Fitting an antibody to D-alanyl carrier protein

A leucine near the start of a helix, flanked by acidic residues, is the landmark of this site on bacterial D-alanyl carrier protein. The binder is an antibody Fv. All structures and binding changes here are computed, and none is measured.

Target sequence: MENTVLEILEDICGTDEFKEDLDINLFDAGLLDSLGSIEILLELEERLGIKLQPTELERSDIETPNNLIAFLKKKGF

Starting Fv: VH: QVQLVQSGAEVKKPGSSVKVSCKTSGGSSSRRFINWVRQAPGQGPEWMGRVYPFLGITNYAQKFQGRITITADKSTSTAYMELSSLTSEDTAIYYCARAAGRSAISTLDYWGQGTLVTVSS VL: QSVLTQPPSASGTPGQRVTISCSGSSSNIGSSIVNWYQHLPGTAPKLLMSSNRNRPSGVPARFSGSKSGTSASLAISGLRSEDEADYYCASYDSSLEAWVFGGGTKLTVL

The predicted pose of the binder on its target:
């Protein structure tokens, strides 16, 4: 699960530079915006079968690679 | 390797329109914004607009709103930029450029070779 | 008038180090990344630096970038004649919701 989430983030952000610091804030670093966030949700469904509505999470849940992984684990994935 | 190939140079009269094409090869382009940037003689580059082919989302710079139309044909991996009501101030080299990721803010990593559009009477 | 400000020209002799500045605002460089492009007349612009200081594959290590506050800098060490080109900085402006560019710096290698 974690490796696939990192692959999704690499595709969405267009870079793997965040792999040097999985606590980097992707929004503040200019790697992610709201469209990219929607694309993350679409890829989670396509690659992992994880269906999340945008209302089920906050920006802080996706703003770092580690936060996203932790959020998914908390949800039982 | 991703490559963007643009249509050839054009000479246009004031008041007419131009449509420039940008074909992407060597990689998926439907889930990447295709951006249009022009550079007039003696000027810096100027962003004109973009399209996200997968969802059909377009955004235009305020300066060109009302004269610009950007479209995409996913089946041919080709984006188009049409600029109407041309004046001599529109004489420039027009470039397409691909976003590296799926965000509108993603770095423009690959650019086309440019299309010279000359507007003269 | 360009949104980002660059010096119109720079020069150096082979082997020297030159820097090119880029000045913006809180709505662009201050809150977003800076990219640098090398442009040779008659060719496609080439991405030289991304995300302030990331060097794309194939770009020599003598190119480096940095960002501080609302300003950015491109440095070229060990200057070579093939470095003679136009250099542009770019950033995304959140107020305009658009890419913005510098006016370009023509680098001459003496």
């Amino acid at each position: 699960m974690e490796n696939t989430v990192l692959e999704i983030l690499e595709d969405i952000c267009g870079t793997d530079e965040f792999k040097e610091d999985l606590d980097i804030n992707l929004f503040d670093a200019g790697l992610l915006d709201s469209l990219g966030s929607i694309e993350i949700l679409l890829e989670l469904e396509e690659r992992l079968g994880i269906k999340l509505q945008p209302t089920e999470l906050e920006r802080s849940d996706i703003e770092t690679p580690n936060n996203l992984i932790a959020f998914l684990k908390k949800k039982g994935f | 390797q991703v490559q963007l190939v643009q249509s050839g140079a054009e000479v246009k009269k004031p008041g007419s329109s131009v449509k420039v094409s940008c074909k992407t090869s060597g990689g998926s382009s439907s889930r990447r914004f295709i951006n249009w940037v022009r550079q007039a003689p003696g000027q810096g580059p100027e962003w004109m607009g973009r399209v996200y082919p997968f969802l059909g989302i377009t955004n235009y710079a305020q300066k060109f709103q009302g004269r610009i139309t950007i479209t995409a044909d996913k089946s041919t991996s080709t984006a188009y930029m049409e600029l109407s009501s041309l004046t001599s101030e529109d004489t420039a080299i027009y470039y397409c450029a691909r976003a590296a990721g799926r965000s509108a803010i993603s770095t423009l990593d690959y650019w086309g070779q440019g299309t010279l559009v000359t507007v003269s009477s | 008038q360009s949104v980002l400000t660059q010096p119109p020209s720079a020069s150096g002799t082979p082997g020297q180090r030159v820097t090119i500045s880029c000045s913006g605002s809180s709505s662009n460089i201050g809150s977003s990344i800076v990219n640098w492009y090398q442009h040779l007349p008659g060719t496609a612009p080439k991405l030289l630096m991304s995300s302030n200081r990331n060097r794309p594959s194939g770009v020599p290590a003598r190119f480096s970038g940095s960002k501080s506050g609302t300003s950015a800098s491109l440095a070229i060490s060990g200057l070579r004649s093939e470095d003679e080109a136009d250099y542009y900085c770019a950033s995304y402006d959140s107020s305009l919701e658009a890419w913005v560019f510098g006016g370009g710096t023509k680098l001459t290698v003496l």

Antibody residues are marked HC (heavy chain) or LC (light chain) and numbered sequentially along each chain; unmarked residues, such as that leucine, Leu35, are the target's. Each candidate is built on and compared with the incumbent, the best design so far.

Problem: HC Arg31 and HC Arg102 pair with Glu39 and Glu43, HC Ala100 touches Gly14, and HC Ser103 hydrogen-bonds to Asp33. Is binding preserved with HC Arg31Lys, Ala100Gln, Arg102Ile and Ser103Thr?

Solution: No, predicted binding falls sharply, and no reliable complex emerges. Removing the charge at HC 102, beside two glutamates, is one plausible cause.

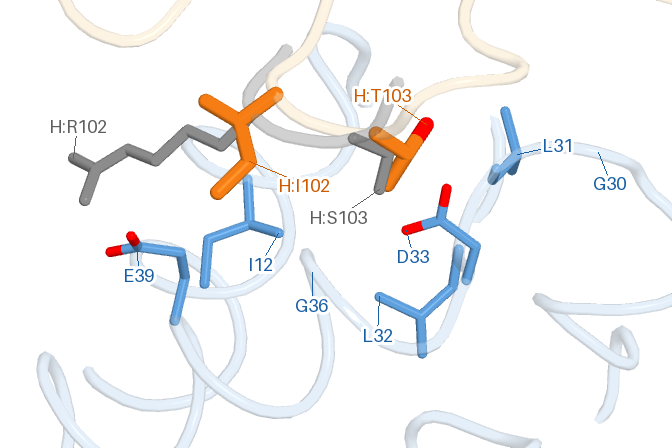
HC Arg102Ile and Ser103Thr near Ile12, Asp33 and Glu39, with old side chains gray, new ones orange and target residues blue. Throughout, dashed lines are the polar contacts of just the one model drawn; the text follows the consensus of the predictions, so the two can differ.

Problem: HC Gly101 grazes Asp11 through Gly14, HC Ile105 rests on Gly30, Leu32 and Asp33, LC Ser31 makes no lasting contact, and LC Ser51 hydrogen-bonds to Glu17. Do HC Gly101Tyr and Ile105Ala with LC Ser31Arg and Ser51Leu improve or worsen binding?

Solution: They greatly worsen predicted binding and leave the placement uncertain. Tyrosine may not fit where glycine lay against the target.

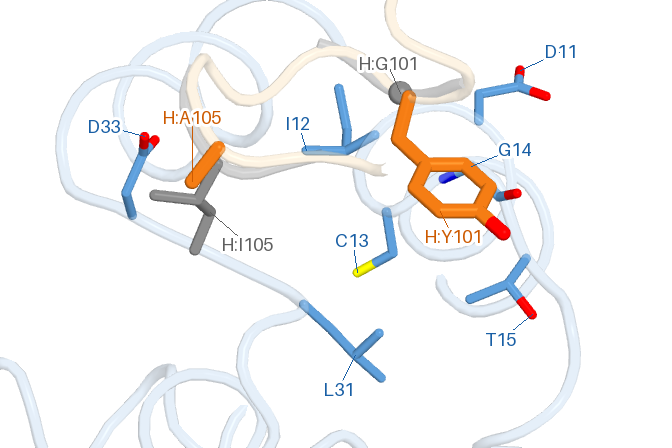
HC Gly101Tyr and Ile105Ala near Cys13, Gly14 and Asp33, with the variant laid onto the earlier design's pose.

Problem: HC Ser103 and HC Ile105 both hydrogen-bond to Asp33, while HC Ser30 and LC Pro56 stand clear. Do HC Ser30Asp, Ser103Leu and Ile105Phe with LC Pro56Ile make a gain-of-binding variant?

Solution: No, a large loss is predicted. Both new CDR-H3 side chains find nonpolar contacts, including Leu32, but HC 103, 104 and 105 all lose their hydrogen bonds to Asp33. The extra packing apparently cannot compensate.

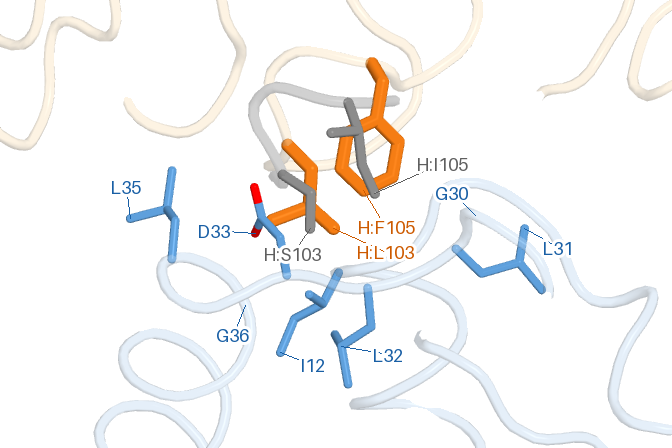
HC Ser103Leu and Ile105Phe near Ile12, Leu32 and Asp33.

Problem: HC Tyr52 touches Leu35 and hydrogen-bonds to Glu39, both of which HC Leu55 only brushes. HC Ala100 meets Gly14, and HC Ile105 lies on Gly30, Leu32 and Asp33. Is binding enhanced by HC Tyr52Ser, Leu55Tyr, Ala100Gly and Ile105Arg?

Solution: No, predicted binding is essentially unaltered, and the incumbent stays. HC Tyr55 takes over the contacts of HC Tyr52, perhaps offsetting their loss, while HC Gly100 and HC Arg105 hardly reach the target.

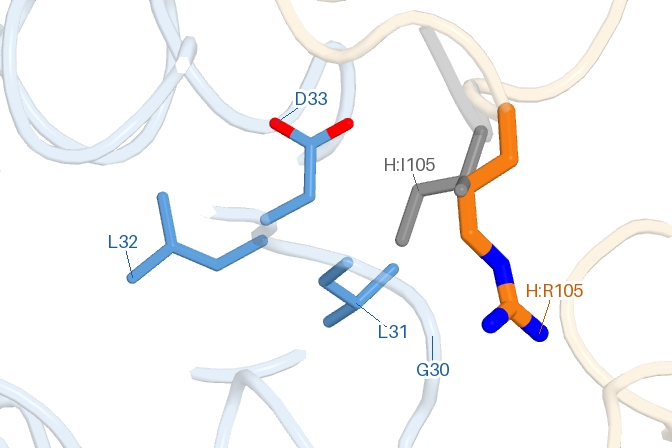
HC Ile105Arg near Gly30, Leu32 and Asp33.

Problem: HC Leu55, in CDR-H2, skims Leu35 and Glu39. Is binding preserved with HC Leu55Phe alone?

Solution: Preserved and improved, the model predicts, so this becomes the incumbent. The ring settles on Leu35, probably burying more nonpolar surface than leucine could, although HC Arg31 loses its salt bridge to Glu43.

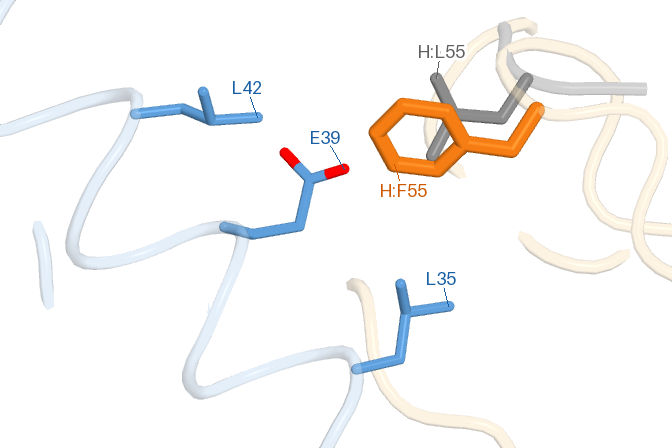
HC Leu55Phe near Leu35, Glu39 and Leu42.

Problem: HC Phe33 and HC Tyr52 cover Leu35, HC Arg102 pairs with Glu39 and Glu43, and the HC Ala104 backbone bonds to Asp33. Do HC Phe33Gln, Tyr52Phe, Arg102Glu and Ala104Gln improve or worsen binding?

Solution: They worsen it severely in the prediction, with no dependable pose. Glutamate at HC 102 would likely repel the acids that arginine attracted.

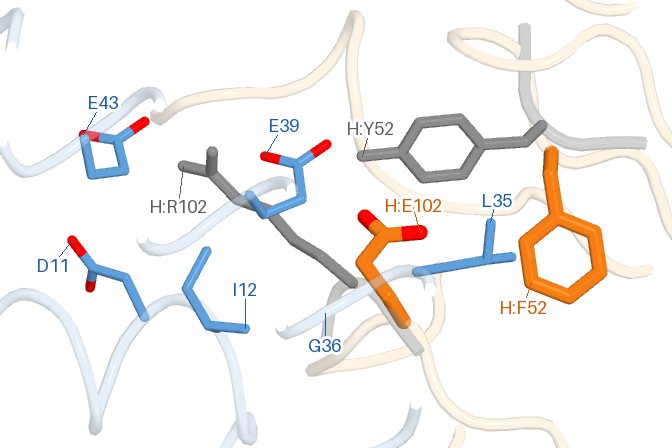
HC Arg102Glu and Tyr52Phe near Leu35, Glu39 and Glu43.

Problem: HC Arg31 pairs with Glu39, HC Ile57 touches Leu35, HC Ala104 bonds to Asp33, and LC Asn54 grazes Glu17. Do HC Arg31Glu, Ile57Thr and Ala104Arg with LC Asn54Asp make a gain-of-binding variant?

Solution: No, computed binding drops steeply, and the complex cannot be placed with confidence. Two new acids face target glutamates, which suggests repulsion.

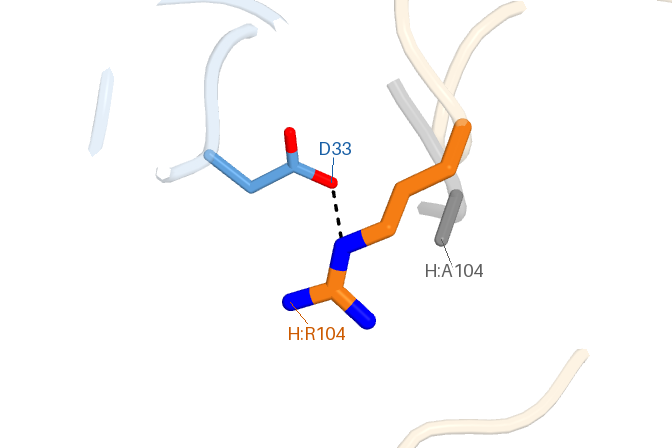
HC Ala104Arg beside Asp33.

Problem: HC Gly56 is out of contact, and LC Ile33 brushes Ala29. HC Arg102 pairs with Glu39 and Glu43 but lies near the like-charged Arg47, and HC Ser103 bonds to Asp33. Is binding enhanced by HC Gly56Asp, Arg102Lys and Ser103Thr with LC Ile33Leu?

Solution: Yes, predicted binding is enhanced, and all four changes carry forward. HC Lys102 bridges Asp11 and Glu43 without crowding Arg47, HC Thr103 nestles against Ile12, Leu32 and Asp33, and HC Arg31 adds Leu42, Glu43 and Glu46. Better charge pairing and packing may share the credit.

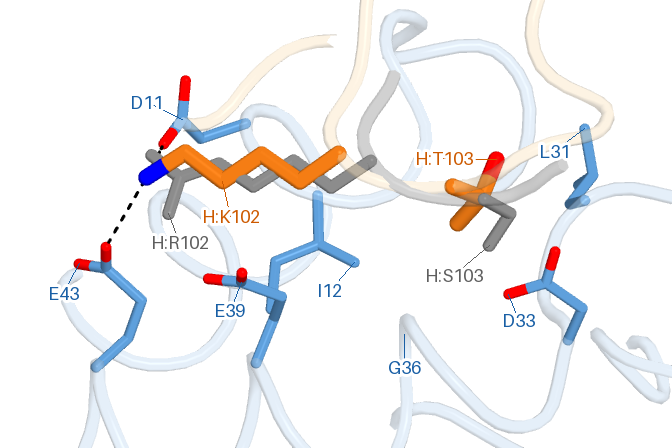
HC Arg102Lys and Ser103Thr near Asp11, Ile12, Asp33 and Glu43.

Problem: HC Phe55 covers Leu35 and Ile38, HC Thr103 and HC Ile105 share Leu32, and LC Ser51 bonds to Glu17. Is binding preserved with HC Phe55Leu, Thr103Arg and Ile105Val plus LC Ser51Leu?

Solution: No, it is expected to be much reduced. HC Arg103 reaches the backbone of Cys13, Gly30 and Leu31, but HC Leu55 and HC Val105 barely make contact, and LC Leu51 trades its hydrogen bond for packing. The lost nonpolar cover probably matters.

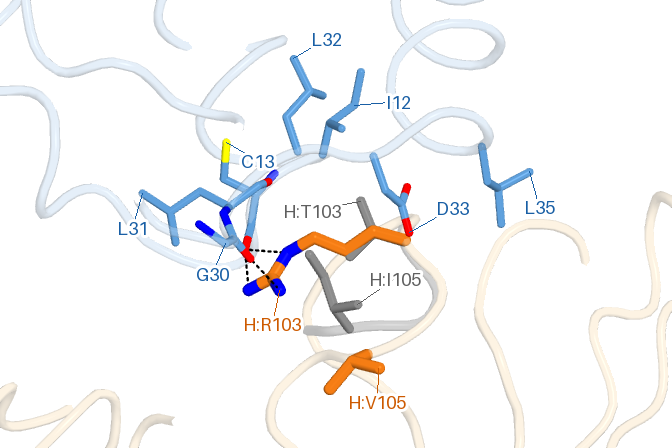
HC Thr103Arg and Ile105Val near Cys13, Gly30, Leu31 and Asp33.

Problem: HC Arg32 and HC Lys102 pair with Asp11, the lysine also with Glu43. HC Tyr52 touches Leu35 and Glu39, and HC Ala100 meets Gly14. Do HC Arg32Asn, Tyr52Lys, Ala100Asn and Lys102His improve or worsen binding?

Solution: They worsen modelled binding greatly. New polar bonds form to Glu39 and Gly14, but apparently cannot replace three salt bridges and the packing of HC 52 and 55 on Leu35.

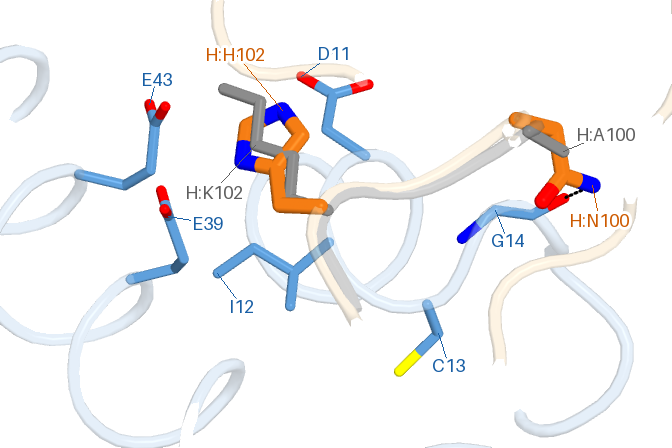
HC Lys102His and Ala100Asn near Asp11, Gly14, Glu39 and Glu43.

Problem: HC Arg31, in CDR-H1, pairs with Glu39, Glu43 and Glu46 and leans on Leu42. Is HC Arg31Tyr a gain-of-binding variant?

Solution: No, it is predicted to lose binding. Tyrosine finds no stable contact, suggesting that this acidic helix face suits arginine's charge and reach.

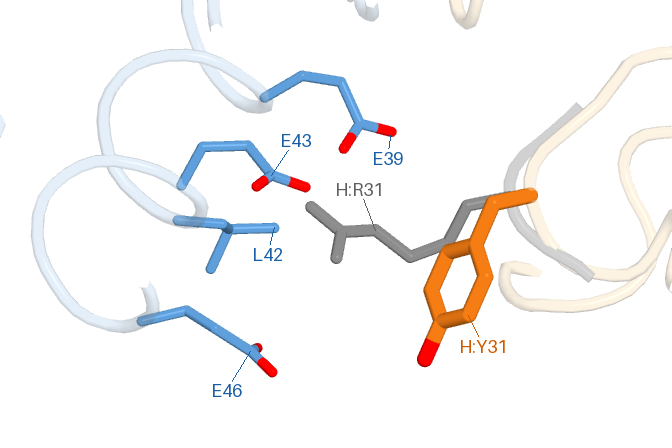
HC Arg31Tyr near Glu39, Leu42, Glu43 and Glu46.

Problem: HC Gly101, in CDR-H3, lightly touches Asp11 through Gly14. Is binding enhanced by HC Gly101Arg?

Solution: No, predicted binding is greatly diminished. Arginine bonds to the backbone of Cys13, Gly30 and Leu31, but HC Thr103 loses Ile12 and Leu32, and HC Ile105 loses Gly30. A bulky residue here seems to displace its neighbours.

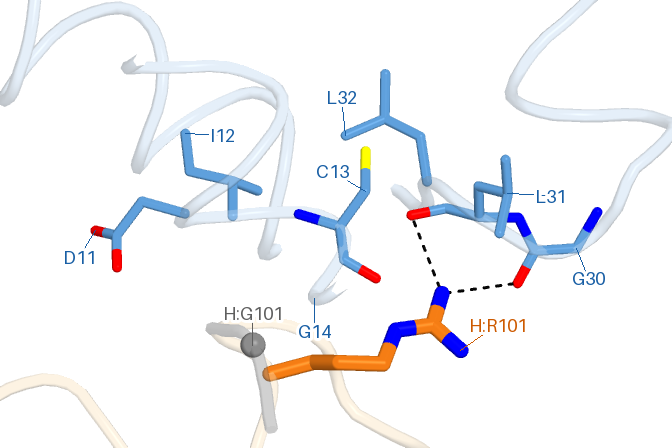
HC Gly101Arg near Cys13, Gly30 and Leu31.

Problem: HC Arg31 holds three glutamates, HC Phe55 covers Leu35 and Ile38, HC Gly101 skims Asp11 through Gly14, and LC Ser51 bonds to Glu17. Is binding preserved with HC Arg31Lys, Phe55Trp and Gly101Met plus LC Ser51Trp?

Solution: No, the model predicts a heavy loss and settles on no trustworthy pose. Three enlarged side chains may crowd the interface, again including HC 101.

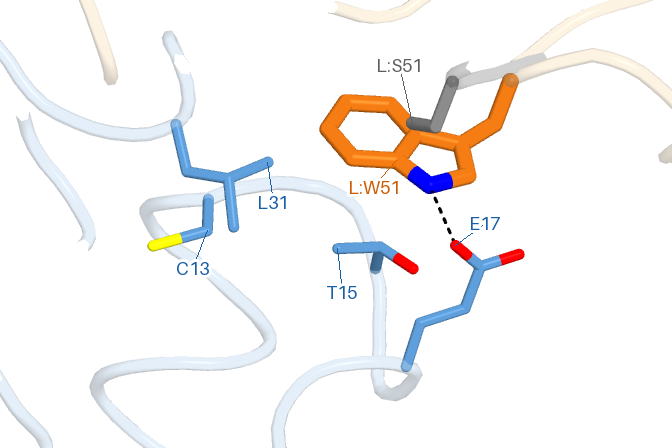
LC Ser51Trp near Thr15, Glu17 and Leu31.

Problem: HC Phe33 and HC Tyr52 lie on Leu35, the tyrosine also bonding to Glu39. HC Phe54 grazes Leu42, and LC Leu33 grazes Ala29 through Leu31. Do HC Phe33Met, Tyr52Ala and Phe54Tyr with LC Leu33Phe improve or worsen binding?

Solution: They worsen predicted binding. HC Met33 keeps Leu35 and LC Phe33 rests on Leu31, but HC Ala52 gives up the tyrosine's role, and this time no neighbour takes over the Glu39 bond, a likely cost.

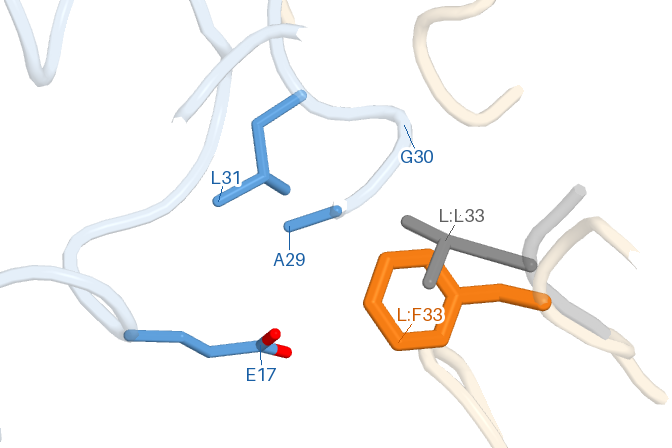
LC Leu33Phe near Ala29, Gly30 and Leu31.

Problem: HC Ser30 and HC Thr58 have no lasting contacts, HC Ala100 touches Gly14, and LC Asn54 brushes Thr15. Do HC Ser30Leu, Thr58Ile and Ala100Ser with LC Asn54Arg make a gain-of-binding variant?

Solution: Yes, a gain is predicted, making this the incumbent. LC Arg54 pairs with Asp16 and Glu20 and lies along Glu17, while HC Ser100 keeps Gly14. Engaging this second acidic patch is the likeliest reason, though no candidate isolates it.

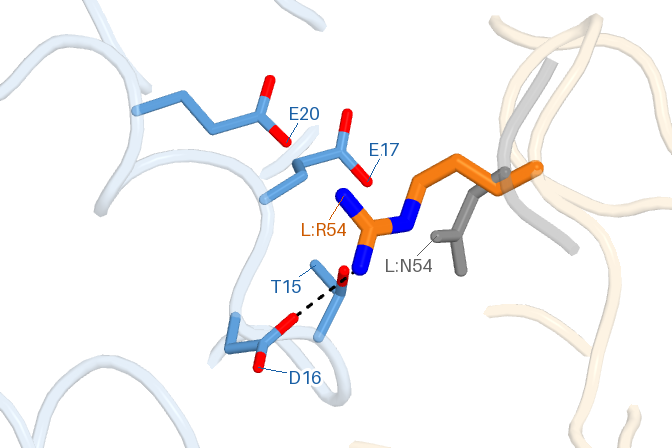
LC Asn54Arg near Asp16, Glu17 and Glu20.

Problem: HC Thr103 sits against Ile12, Leu32 and Asp33. Is binding enhanced by HC Thr103Asn?

Solution: No, computed binding is about the same, so threonine stays. Asparagine swaps that packing for a hydrogen bond to the Ile12 backbone, apparently an even trade.

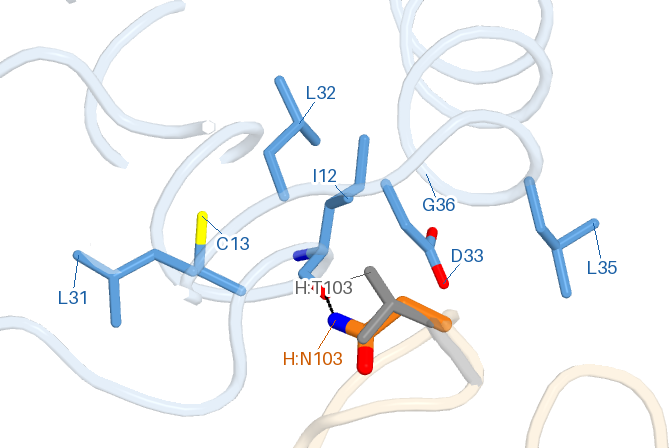
HC Thr103Asn near Ile12, Leu32 and Asp33.

Problem: HC Phe54 grazes Leu42, HC Ile57 touches Leu35, HC Ser100 meets Gly14, and LC Leu33 skims Ala29 through Leu31. Is binding preserved with HC Phe54Leu, Ile57Thr and Ser100Thr plus LC Leu33Tyr?

Solution: No, predicted binding is reduced. LC Tyr33 packs against Gly30, but HC Thr100 loosens from Gly14, and both HC 55 and 57 leave Leu35. Uncovering that leucine probably contributes.

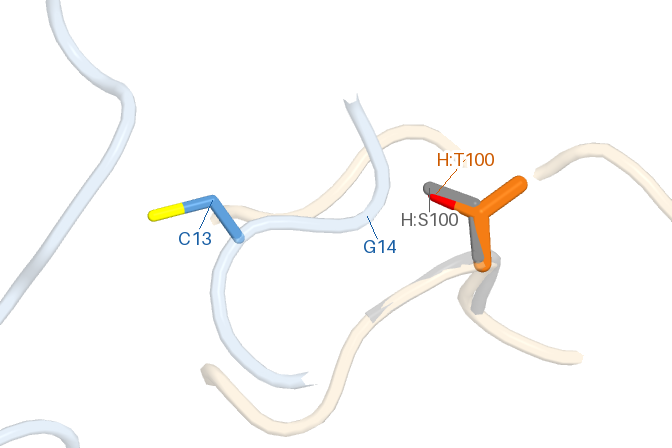
HC Ser100Thr near Cys13 and Gly14.

The best design carries HC Ser30Leu, Leu55Phe, Gly56Asp, Thr58Ile, Ala100Ser, Arg102Lys and Ser103Thr with LC Ile33Leu and Asn54Arg. It has a confidently modelled interface and is predicted to bind far better than the start.

Final Fv: VH: QVQLVQSGAEVKKPGSSVKVSCKTSGGSSLRRFINWVRQAPGQGPEWMGRVYPFFDIINYAQKFQGRITITADKSTSTAYMELSSLTSEDTAIYYCARASGKTAISTLDYWGQGTLVTVSS VL: QSVLTQPPSASGTPGQRVTISCSGSSSNIGSSLVNWYQHLPGTAPKLLMSSNRRRPSGVPARFSGSKSGTSASLAISGLRSEDEADYYCASYDSSLEAWVFGGGTKLTVL

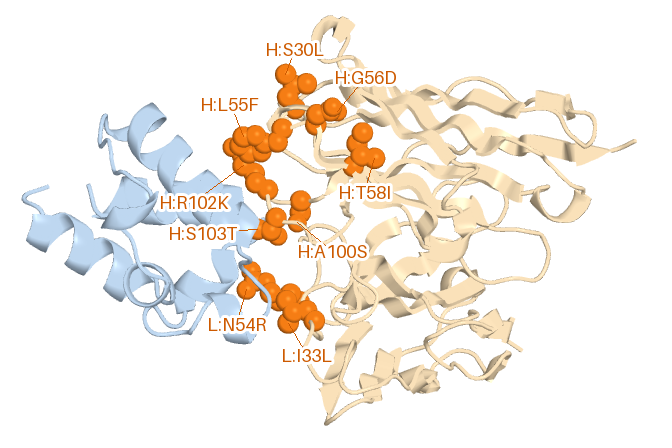
The final complex, with the target pale blue, the binder pale orange and side chains that differ from the start as orange spheres.

The predictions favor nonpolar cover for Leu35 from HC Phe33, Tyr52, Phe55 and Ile57, with a tyrosine hydrogen bond to Glu39. Around this they favor positive charges: HC Arg31 for Glu39, Glu43 and Glu46, HC Arg32 and Lys102 for Asp11, and LC Arg54 for Asp16 and Glu20.

In CDR-H3 they favor a small residue at HC 100, glycine at HC 101, a compact polar residue at HC 103, and the HC Ala104 backbone bonded to Asp33, with HC Ile105 against Gly30 and Leu32. LC Ser51 supplies a hydrogen bond to Glu17. They disfavor acids facing the target's acids, bulk at HC 101 or 103, and stripping the cover from Leu35, though much of this rests on changes made together.